Designing an antibody Fv against a DUF4376 domain-containing protein from Oceanospirillales

Target sequence: MPSLQPYDALAQQQADRGDINAARDRMEIAPIQVGGYLVDCDPKSEIRMVNALQVFDTIAPSGTLDWTMADNSVVALTREQLESIYNDMLPARAIRSAQLHARATEIKGRLPGVTMRDIEPENWA

Starting heavy and light chains, each numbered sequentially: VH: QVQLVQSGAEVKKPGSSVKVSCKSSGGSFSNRWISWVRQAPGQGLDWMGGIFPGVGLAAYAQKFQGRVTISADIFSNTAYMELNSLTSEDTAVYFCARALGEYSLSTLAVWGQGTTVTVSS VL: QSALTQPPAVSGTPGQRVTISCSGSDSKVILLGVNWYQQFPGTAPKLLIYSNSKRPSVVPDRFSGSKSGTSASLAISGLQSEDEAEYYCAAKEISSLNVVFGGGTQLTVL

Computed backbone of the complex, before any changes:
């Protein structure tokens, strides 16, 4: 035998409506690519962006604020750059959420016959 | 070059509805926000809502929530705005406008010619 | 009543520099930036300035924009008679997809 087939436990497990919803919910708040950066966009991160903009001149008197991106890189952002990131993030996240909800409905229409493999992020789109 | 061409003028009675169309040509339709903005005679601009056609995601100004429906047909590159329960205060020019970029909801780069809706008894 | 306040009218003479203000009712109203639109009578608005100070390539560089604190400003240098129009500022609300326009400013060239 030249090689063993990889075991795919996810392809052997049936998914239900709850599994599909949970996968959708995780992807809805995953980091998002905007403005050349991968940014955290969960509700806590959103609140941090708004708060930072409101007090920017106080906490960044030098004109830039260090921001940790979702890939753990640290970027010195101007107010205008942070404004731009937030402005793009909100619509981008709303669009992605609408796509995920529509795709989840389509996947639920295939039940019963959906595996845990079928709802991995790489197969969702 | 992107162009937006709107449907013609309409005269309506109070209590009825109006549906205005906005046909896009010369550029991608599905990945740009289309907004609807109205202007009553002698008044300013009033944002009604918008749609991202590729996913059918509509957003509405609170003032119009429940009376307006914004939709799009990606096969005909046409956006629609339907306003129900019309009163004389709905007499206005209705514009559609296309966003500058995919995420630039409020940056309205290309505008239709406007559609006059007159509501009178 | 709009959350963005503009003067109802401004005037100037050819060659002058004029400014049009756009003030938020609080610090959050223009937090995410301001756009400016020009509208001639009987026509659709035209995008003039976006993201506070950026200009589409077709717009002359004598139009400029800025933002400071709760206020934004459109400046027109080298004023020309064809600049006589209505000017609107606009902003996006925080944490929503809503757009707000100012009440408009009529510019008269004397």
């Amino acid at each position: 035998m030249p090689s063993l087939q990889p075991y795919d436990a996810l392809a052997q497990q049936q998914a239900d409506r709850g599994d599909i919803n949970a996968a959708r919910d995780r992807m809805e708040i995953a980091p998002i690519q905007v403005g050349g950066y991968l940014v955290d966009c969960d509700p806590k991160s959103e609140i941090r962006m708004v708060n930072a903009l409101q007090v920017f001149d106080t906490i960044a008197p030098s004109g830039t604020l260090d921001w940790t991106m979702a890939d753990n890189s640290v970027v010195a952002l101007t107010r205008e750059q942070l404004e731009s990131i937030y402005n793009d993030m909100l619509p981008a996240r709303a669009i992605r959420s609408a796509q995920l909800h529509a795709r989840a409905t389509e996947i639920k229409g295939r039940l019963p016959g959906v595996t845990m493999r079928d709802i991995e992020p790489e197969n969702w789109a | 070059q992107v162009q937006l061409v709107q449907s013609g003028a309409e005269v309506k009675k109070p209590g009825s509805s109006v549906k205005v169309s906005c046909k896009s040509s010369g550029g991608s339709f599905s990945n740009r926000w289309i907004s609807w903005v109205r202007q009553a005679p002698g008044q300013g601009l009033d944002w009604m809502g918008g749609i991202f056609p590729g996913v059918g995601l509509a957003a509405y100004a609170q003032k119009f929530q429940g009376r307006v429906t914004i939709s799009a047909d990606i096969f005909s590159n046409t956006a629609y705005m339907e306003l129900n329960s019309l009163t004389s205060e709905d007499t206005a020019v209705y514009f559609c406008a296309r966003a500058l970029g995919e995420y630039s909801l409020s940056t309205l780069a290309v505008w239709g010619q406007g559609t006059t809706v007159t509501v009178s008894s | 009543q709009s959350a963005l306040t503009q003067p109802p009218a401004v005037s100037g003479t050819p060659g002058q520099r004029v400014t049009i203000s756009c003030s938020g009712s609080d610090s959050k109203v223009i937090l995410l930036g301001v756009n400016w639109y020009q509208q001639f009578p009987g026509t659709a608005p035209k995008l003039l300035i976006y993201s506070n100070s950026k200009r589409p390539s077709v717009v002359p560089d004598r139009f400029s924009g800025s933002k400071s604190g709760t206020s934004a400003s459109l400046a027109i240098s080298g004023l020309q008679s064809e600049d006589e129009a209505e000017y609107y500022c606009a902003a996006k609300e925080i944490s929503s997809l809503n757009v707000v326009f100012g009440g408009g400013t009529q510019l008269t060239v004397l």

All structures and binding effects here are computed rather than measured, and they may be mistaken.

1. With light-chain L31V/L32Y, the binder is predicted to hold the target more loosely. In the parent sequence, Leu31 rests against target Leu53 and Gln54, while Leu32 meets target Tyr86 and hydrogen-bonds through its backbone to Asn87. The variant has no reliable modelled placement, so we cannot tell whether the shorter valine or the bulkier tyrosine is responsible. Both changes are dropped.

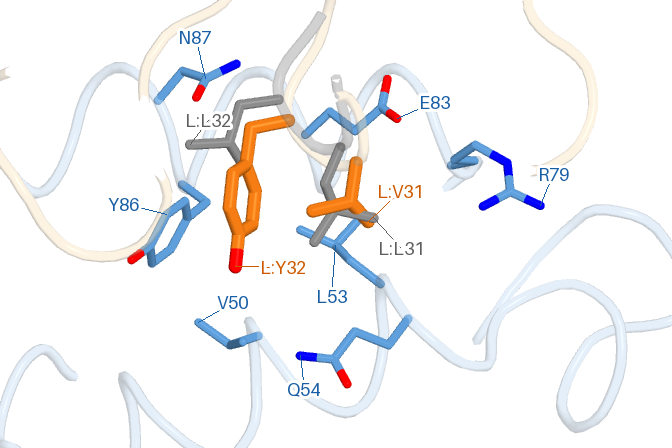
Light-chain L31V/L32Y near target Leu53, Gln54, Tyr86 and Asn87, with old side chains gray, new ones orange and target residues blue. These views use one predicted model apiece and draw its polar contacts as dashes; the text follows the consensus of the predictions, so the two can differ.

2. Light-chain S95F, in CDR-L3, outperforms the parent sequence in the prediction. Serine hydrogen-bonds to target Glu46 and Tyr86. Phenylalanine gives up those side-chain bonds, keeps the backbone bond to Tyr86, and lies against Glu46 and Val50. Covering this partly nonpolar surface is probably worth more than the small polar contacts. The change is kept.

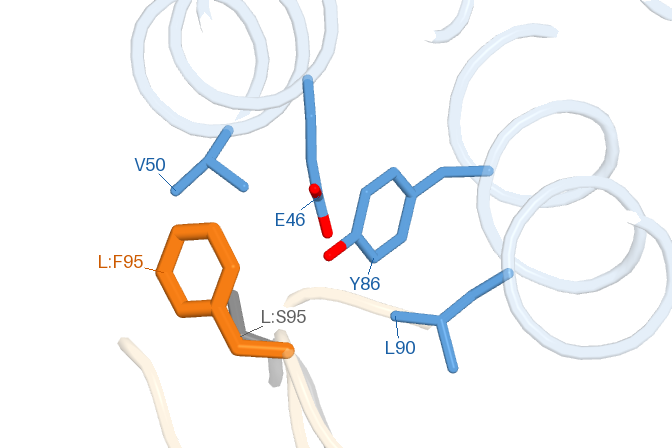
Light-chain S95F with target Glu46, Val50 and Tyr86.

3. In predicted binding, light-chain L31I is neither a gain nor a loss. Leucine in this CDR-L1 position now touches target Val50, Leu53 and Gln54, whereas isoleucine, which branches closer to the backbone, reaches only Gln54. The reduced contact carries no evident cost, and Leu31 stays.

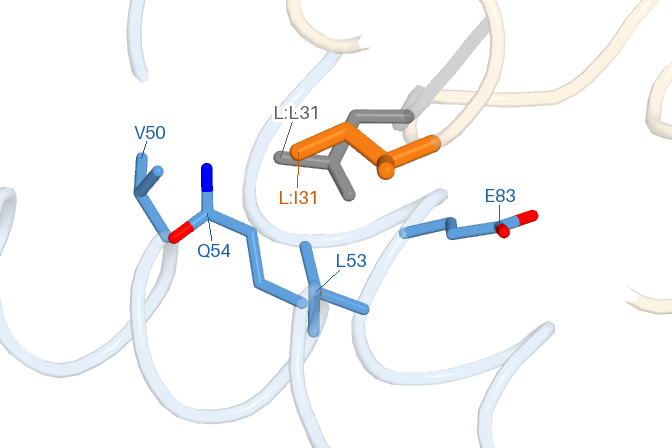
Light-chain L31I with target Val50, Leu53 and Gln54.

4. All told, the heavy-chain L57A variant is expected to bind about as before. Leu57, in CDR-H2, covers target Ala94, Ile95 and Ala98, which alanine only grazes. Meanwhile heavy-chain Trp33 picks up target Ala94 and heavy-chain Leu105 picks up Pro91, perhaps compensating. The parent sequence is unchanged.

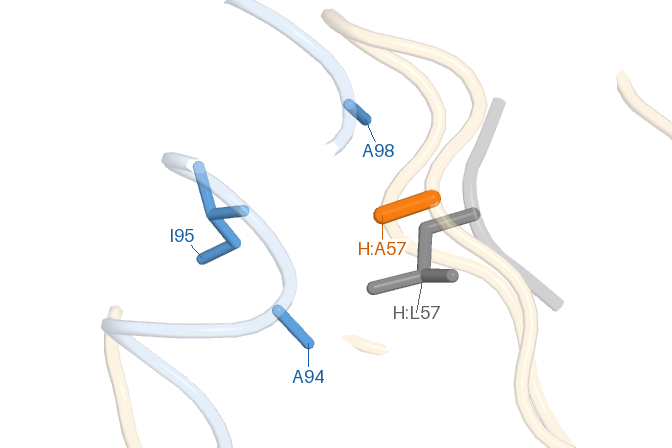
Heavy-chain L57A with target Ala94, Ile95 and Ala98.

5. The light-chain L97R change severely compromises predicted affinity. Leu97, in CDR-L3, sits against target Leu90 and Pro91, and with arginine the complex cannot be modelled with confidence. A likely reason is that these nonpolar residues offer nothing to offset the cost of taking a charge out of water. Leucine is retained.

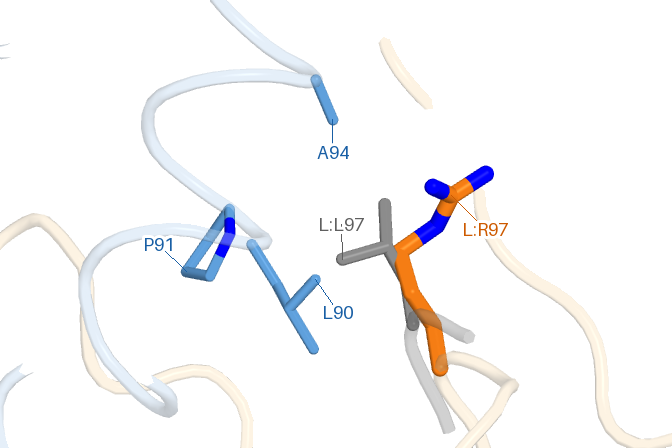
Light-chain L97R with target Leu90, Pro91 and Ala94.

6. Once heavy-chain Y103H is introduced, modelled binding stays about the same. This CDR-H3 tyrosine lies across target Asp88, Ala92 and Ile95. Histidine keeps the first two contacts but loses Ile95, suggesting that a smaller flat ring can do much of the same work. Tyr103 remains.

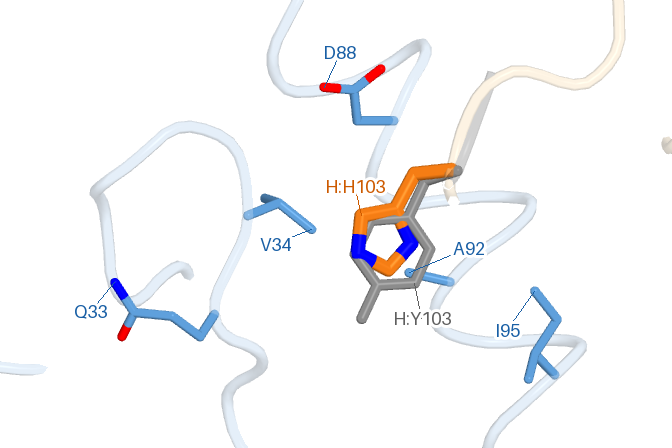
Heavy-chain Y103H with target Asp88, Ala92 and Ile95.

7. Heavy-chain F52Y, in CDR-H2, comes out ahead of the parent sequence in predicted binding. Both rings rest on target Ile95, and the added hydroxyl makes no identified hydrogen bond to the target. The contacts therefore do not explain the gain. Tyr52 is carried forward alongside light-chain Phe95.

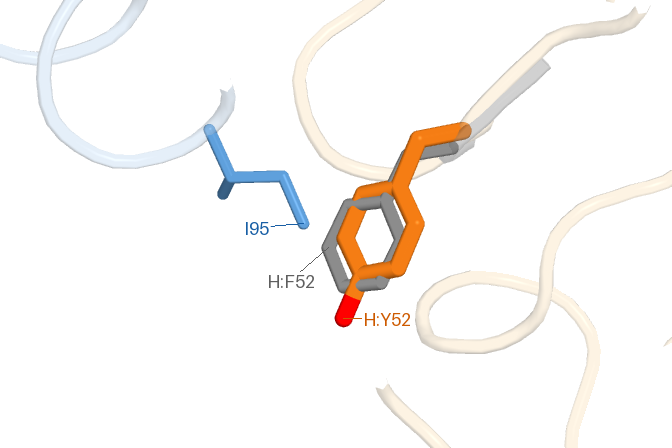
Heavy-chain F52Y with target Ile95.

8. For predicted binding, heavy-chain Y52W/light-chain F95G is a large step backward. Tryptophan still meets target Ile95, and glycine preserves the backbone bond to Tyr86, but the phenylalanine's contacts with target Glu46, Ile47 and Val50 vanish. Contacts from other binder residues to target Val50 and Pro91 go too. Losing the phenylalanine ring is a plausible cause, in keeping with trial 2, although the tryptophan may contribute. Neither change is kept.

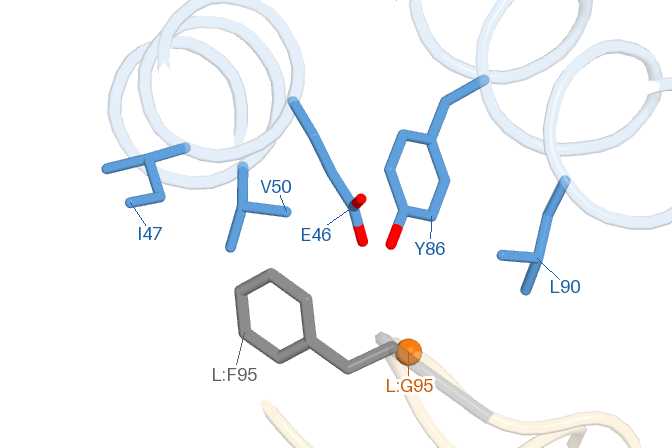
Light-chain F95G with target Glu46, Ile47, Val50 and Tyr86.

9. Tried again in the updated parent sequence, light-chain L31I is computed to bind much as leucine does. This time isoleucine touches target Leu53 and Gln54, missing only Val50, while light-chain Leu32 loses its backbone bond to target Asn87. Together with trial 3, this suggests that position 31 tolerates either shape of hydrophobic side chain. Leucine stays.

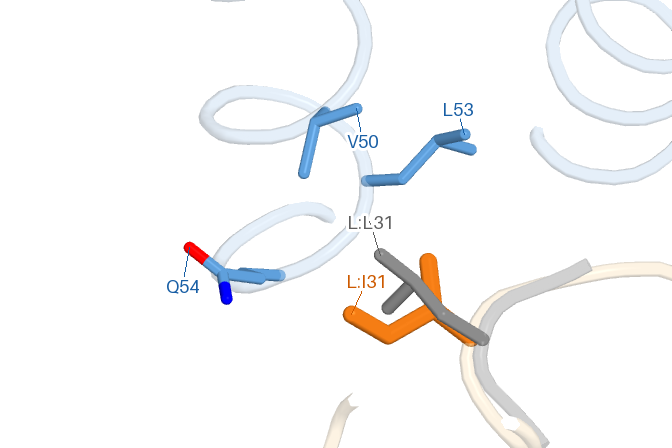
Light-chain L31I with target Val50, Leu53 and Gln54.

10. The pair heavy-chain A99G/light-chain K92R boosts predicted affinity. Heavy-chain position 99 makes no stable target contact with either residue. In CDR-L3, Lys92 leans on target Pro91, whereas arginine hydrogen-bonds to the backbone of target Asn87. Heavy-chain Tyr103 and Leu105 now reach Pro91, and heavy-chain Trp33 reaches target Ile95. Glycine might let CDR-H3 settle differently, but the credit cannot be divided between the changes. Both enter the parent sequence.

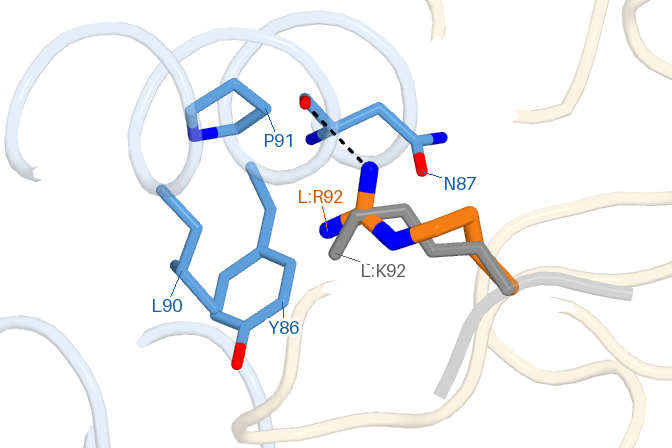
Light-chain K92R with target Asn87, Leu90 and Pro91.

11. With light-chain R92S, the binder is expected to hold the target about as tightly. The short serine loses arginine's hydrogen bond and only brushes target Asn87. Heavy-chain Tyr103 and Leu105 leave target Pro91, while new contacts form at target Val34 and Val50. The arginine's bond thus seems dispensable, which cautions against crediting it for trial 10. Arg92 stays nonetheless.

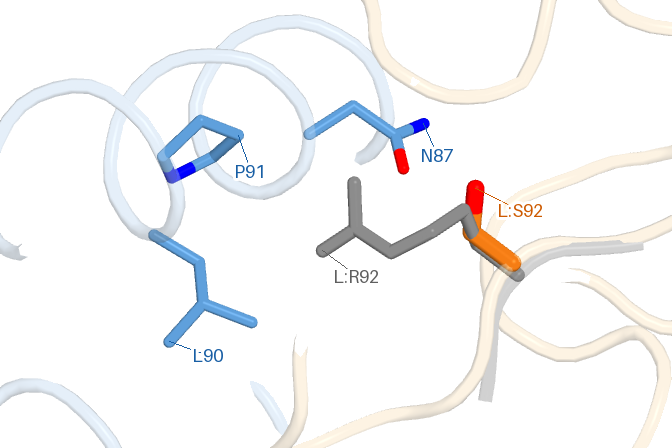
Light-chain R92S with target Asn87, Leu90 and Pro91.

12. Heavy-chain Y103R underperforms the parent sequence in the prediction. Tyrosine now spans target Asp88, Pro91, Ala92 and Ile95. Arginine keeps only Ala92 and hydrogen-bonds to the backbone of target Gln33, forming no salt bridge with Asp88. The new bond apparently cannot replace a ring's broad contact, and the change is dropped.

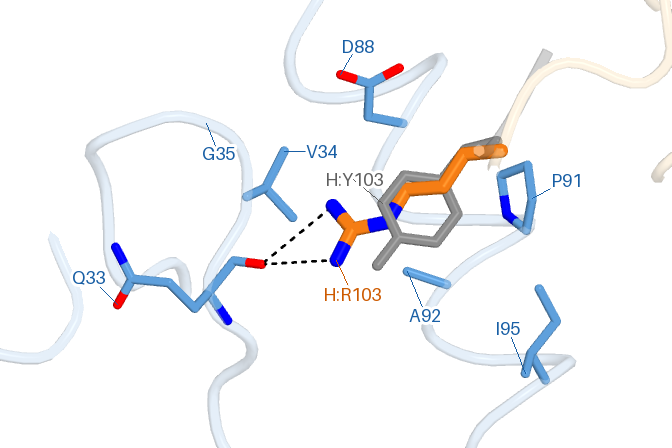
Heavy-chain Y103R with target Gln33, Asp88, Pro91, Ala92 and Ile95.

13. In terms of modelled binding, heavy-chain Y103W is level with the parent sequence. Tryptophan keeps target Asp88, Ala92 and Ile95, though both it and heavy-chain Leu105 lose touch with target Pro91. Since histidine is also tolerated and arginine fares worse, a flat ring seems to matter more here than its size. Tyr103 is retained.

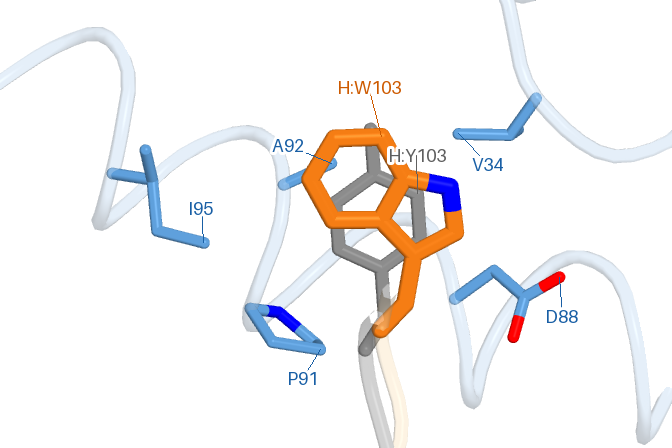
Heavy-chain Y103W with target Asp88, Pro91, Ala92 and Ile95.

14. Overall, the heavy-chain L57V variant is predicted to bind much like the parent sequence. Leucine touches target Ala94 and Ile95, and valine touches Ile95 and Ala98 instead. With alanine also tolerated, position 57 appears to depend little on side-chain bulk. Leu57 stays.

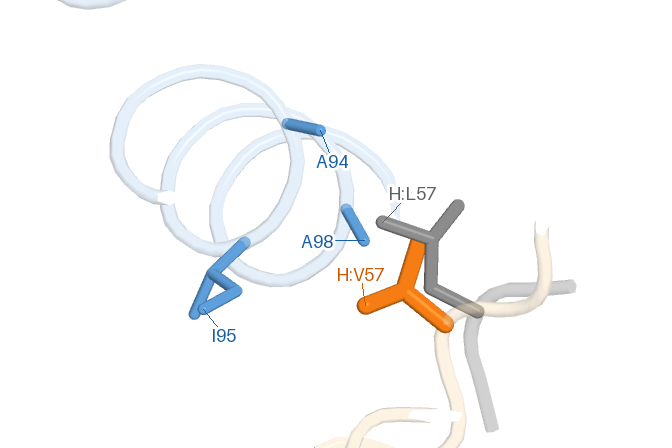
Heavy-chain L57V with target Ala94, Ile95 and Ala98.

15. The light-chain I94F change weakens predicted affinity. Ile94, in CDR-L3, only skims target Val50 and Tyr86. Phenylalanine engages both, but light-chain Leu31 loses its own contact with Val50. The ring may crowd a patch that its neighbours already cover, so added contact at one position need not help the whole interface. Isoleucine is kept.

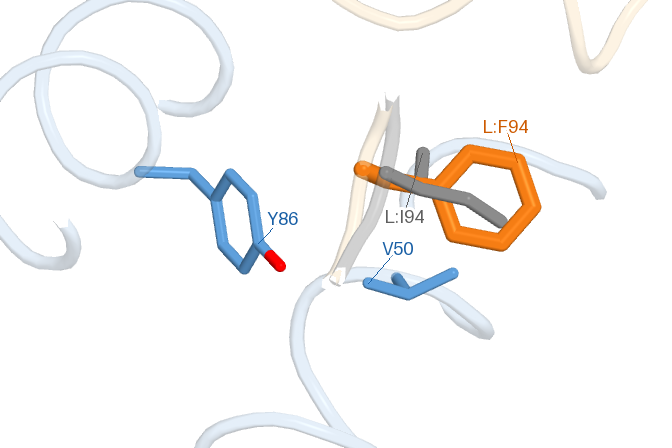
Light-chain I94F with target Val50 and Tyr86.

The best design is the one reached in trial 10, combining heavy-chain F52Y/A99G with light-chain K92R/S95F. It is predicted to bind far better than the starting design, and its interface is modelled with confidence.

Final sequences: VH: QVQLVQSGAEVKKPGSSVKVSCKSSGGSFSNRWISWVRQAPGQGLDWMGGIYPGVGLAAYAQKFQGRVTISADIFSNTAYMELNSLTSEDTAVYFCARGLGEYSLSTLAVWGQGTTVTVSS VL: QSALTQPPAVSGTPGQRVTISCSGSDSKVILLGVNWYQQFPGTAPKLLIYSNSKRPSVVPDRFSGSKSGTSASLAISGLQSEDEAEYYCAAREIFSLNVVFGGGTQLTVL

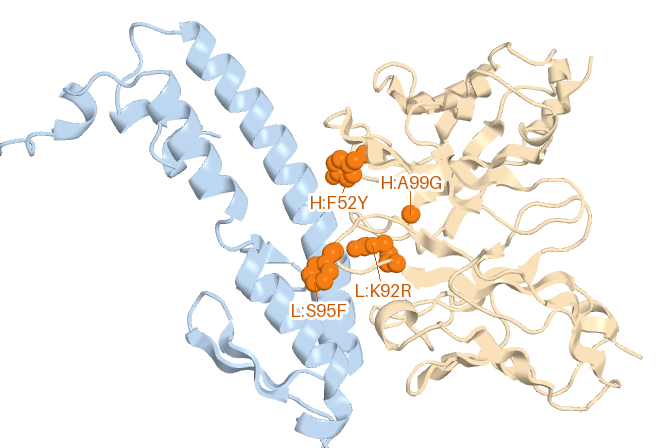
The whole final complex, with the target pale blue, the binder pale orange and the side chains that differ from the start shown as orange spheres.

The predictions favor a binder that covers this target's helical surface with aromatic and aliphatic side chains. The clearest preferences are phenylalanine at light-chain 95, over target Glu46, Ile47 and Val50; leucine at light-chain 97, against target Leu90 and Pro91; and a ring at heavy-chain 103, across target Asp88 and Ala92. Target Ile95 gathers heavy-chain Trp33, Tyr52, Val55, Leu57 and Tyr103, with tyrosine preferred to phenylalanine at 52.

Polar contacts accompany this packing. The backbones of light-chain Phe95 and Leu32 bond to target Tyr86 and Asn87, respectively. Target Glu83 takes a hydrogen bond from light-chain Asn52 and a salt bridge from light-chain Lys67, though neither position is varied here. Heavy-chain Gly99 and light-chain Arg92 are favored as a pair, with serine doing about as well at 92. There is also latitude for leucine or isoleucine at light-chain 31, and for alanine, valine or leucine at heavy-chain 57.

The predictions argue against arginine at light-chain 97 or heavy-chain 103, and against phenylalanine at light-chain 94. They also disfavor light-chain L31V/L32Y and heavy-chain Y52W/light-chain F95G, each judged only as a pair.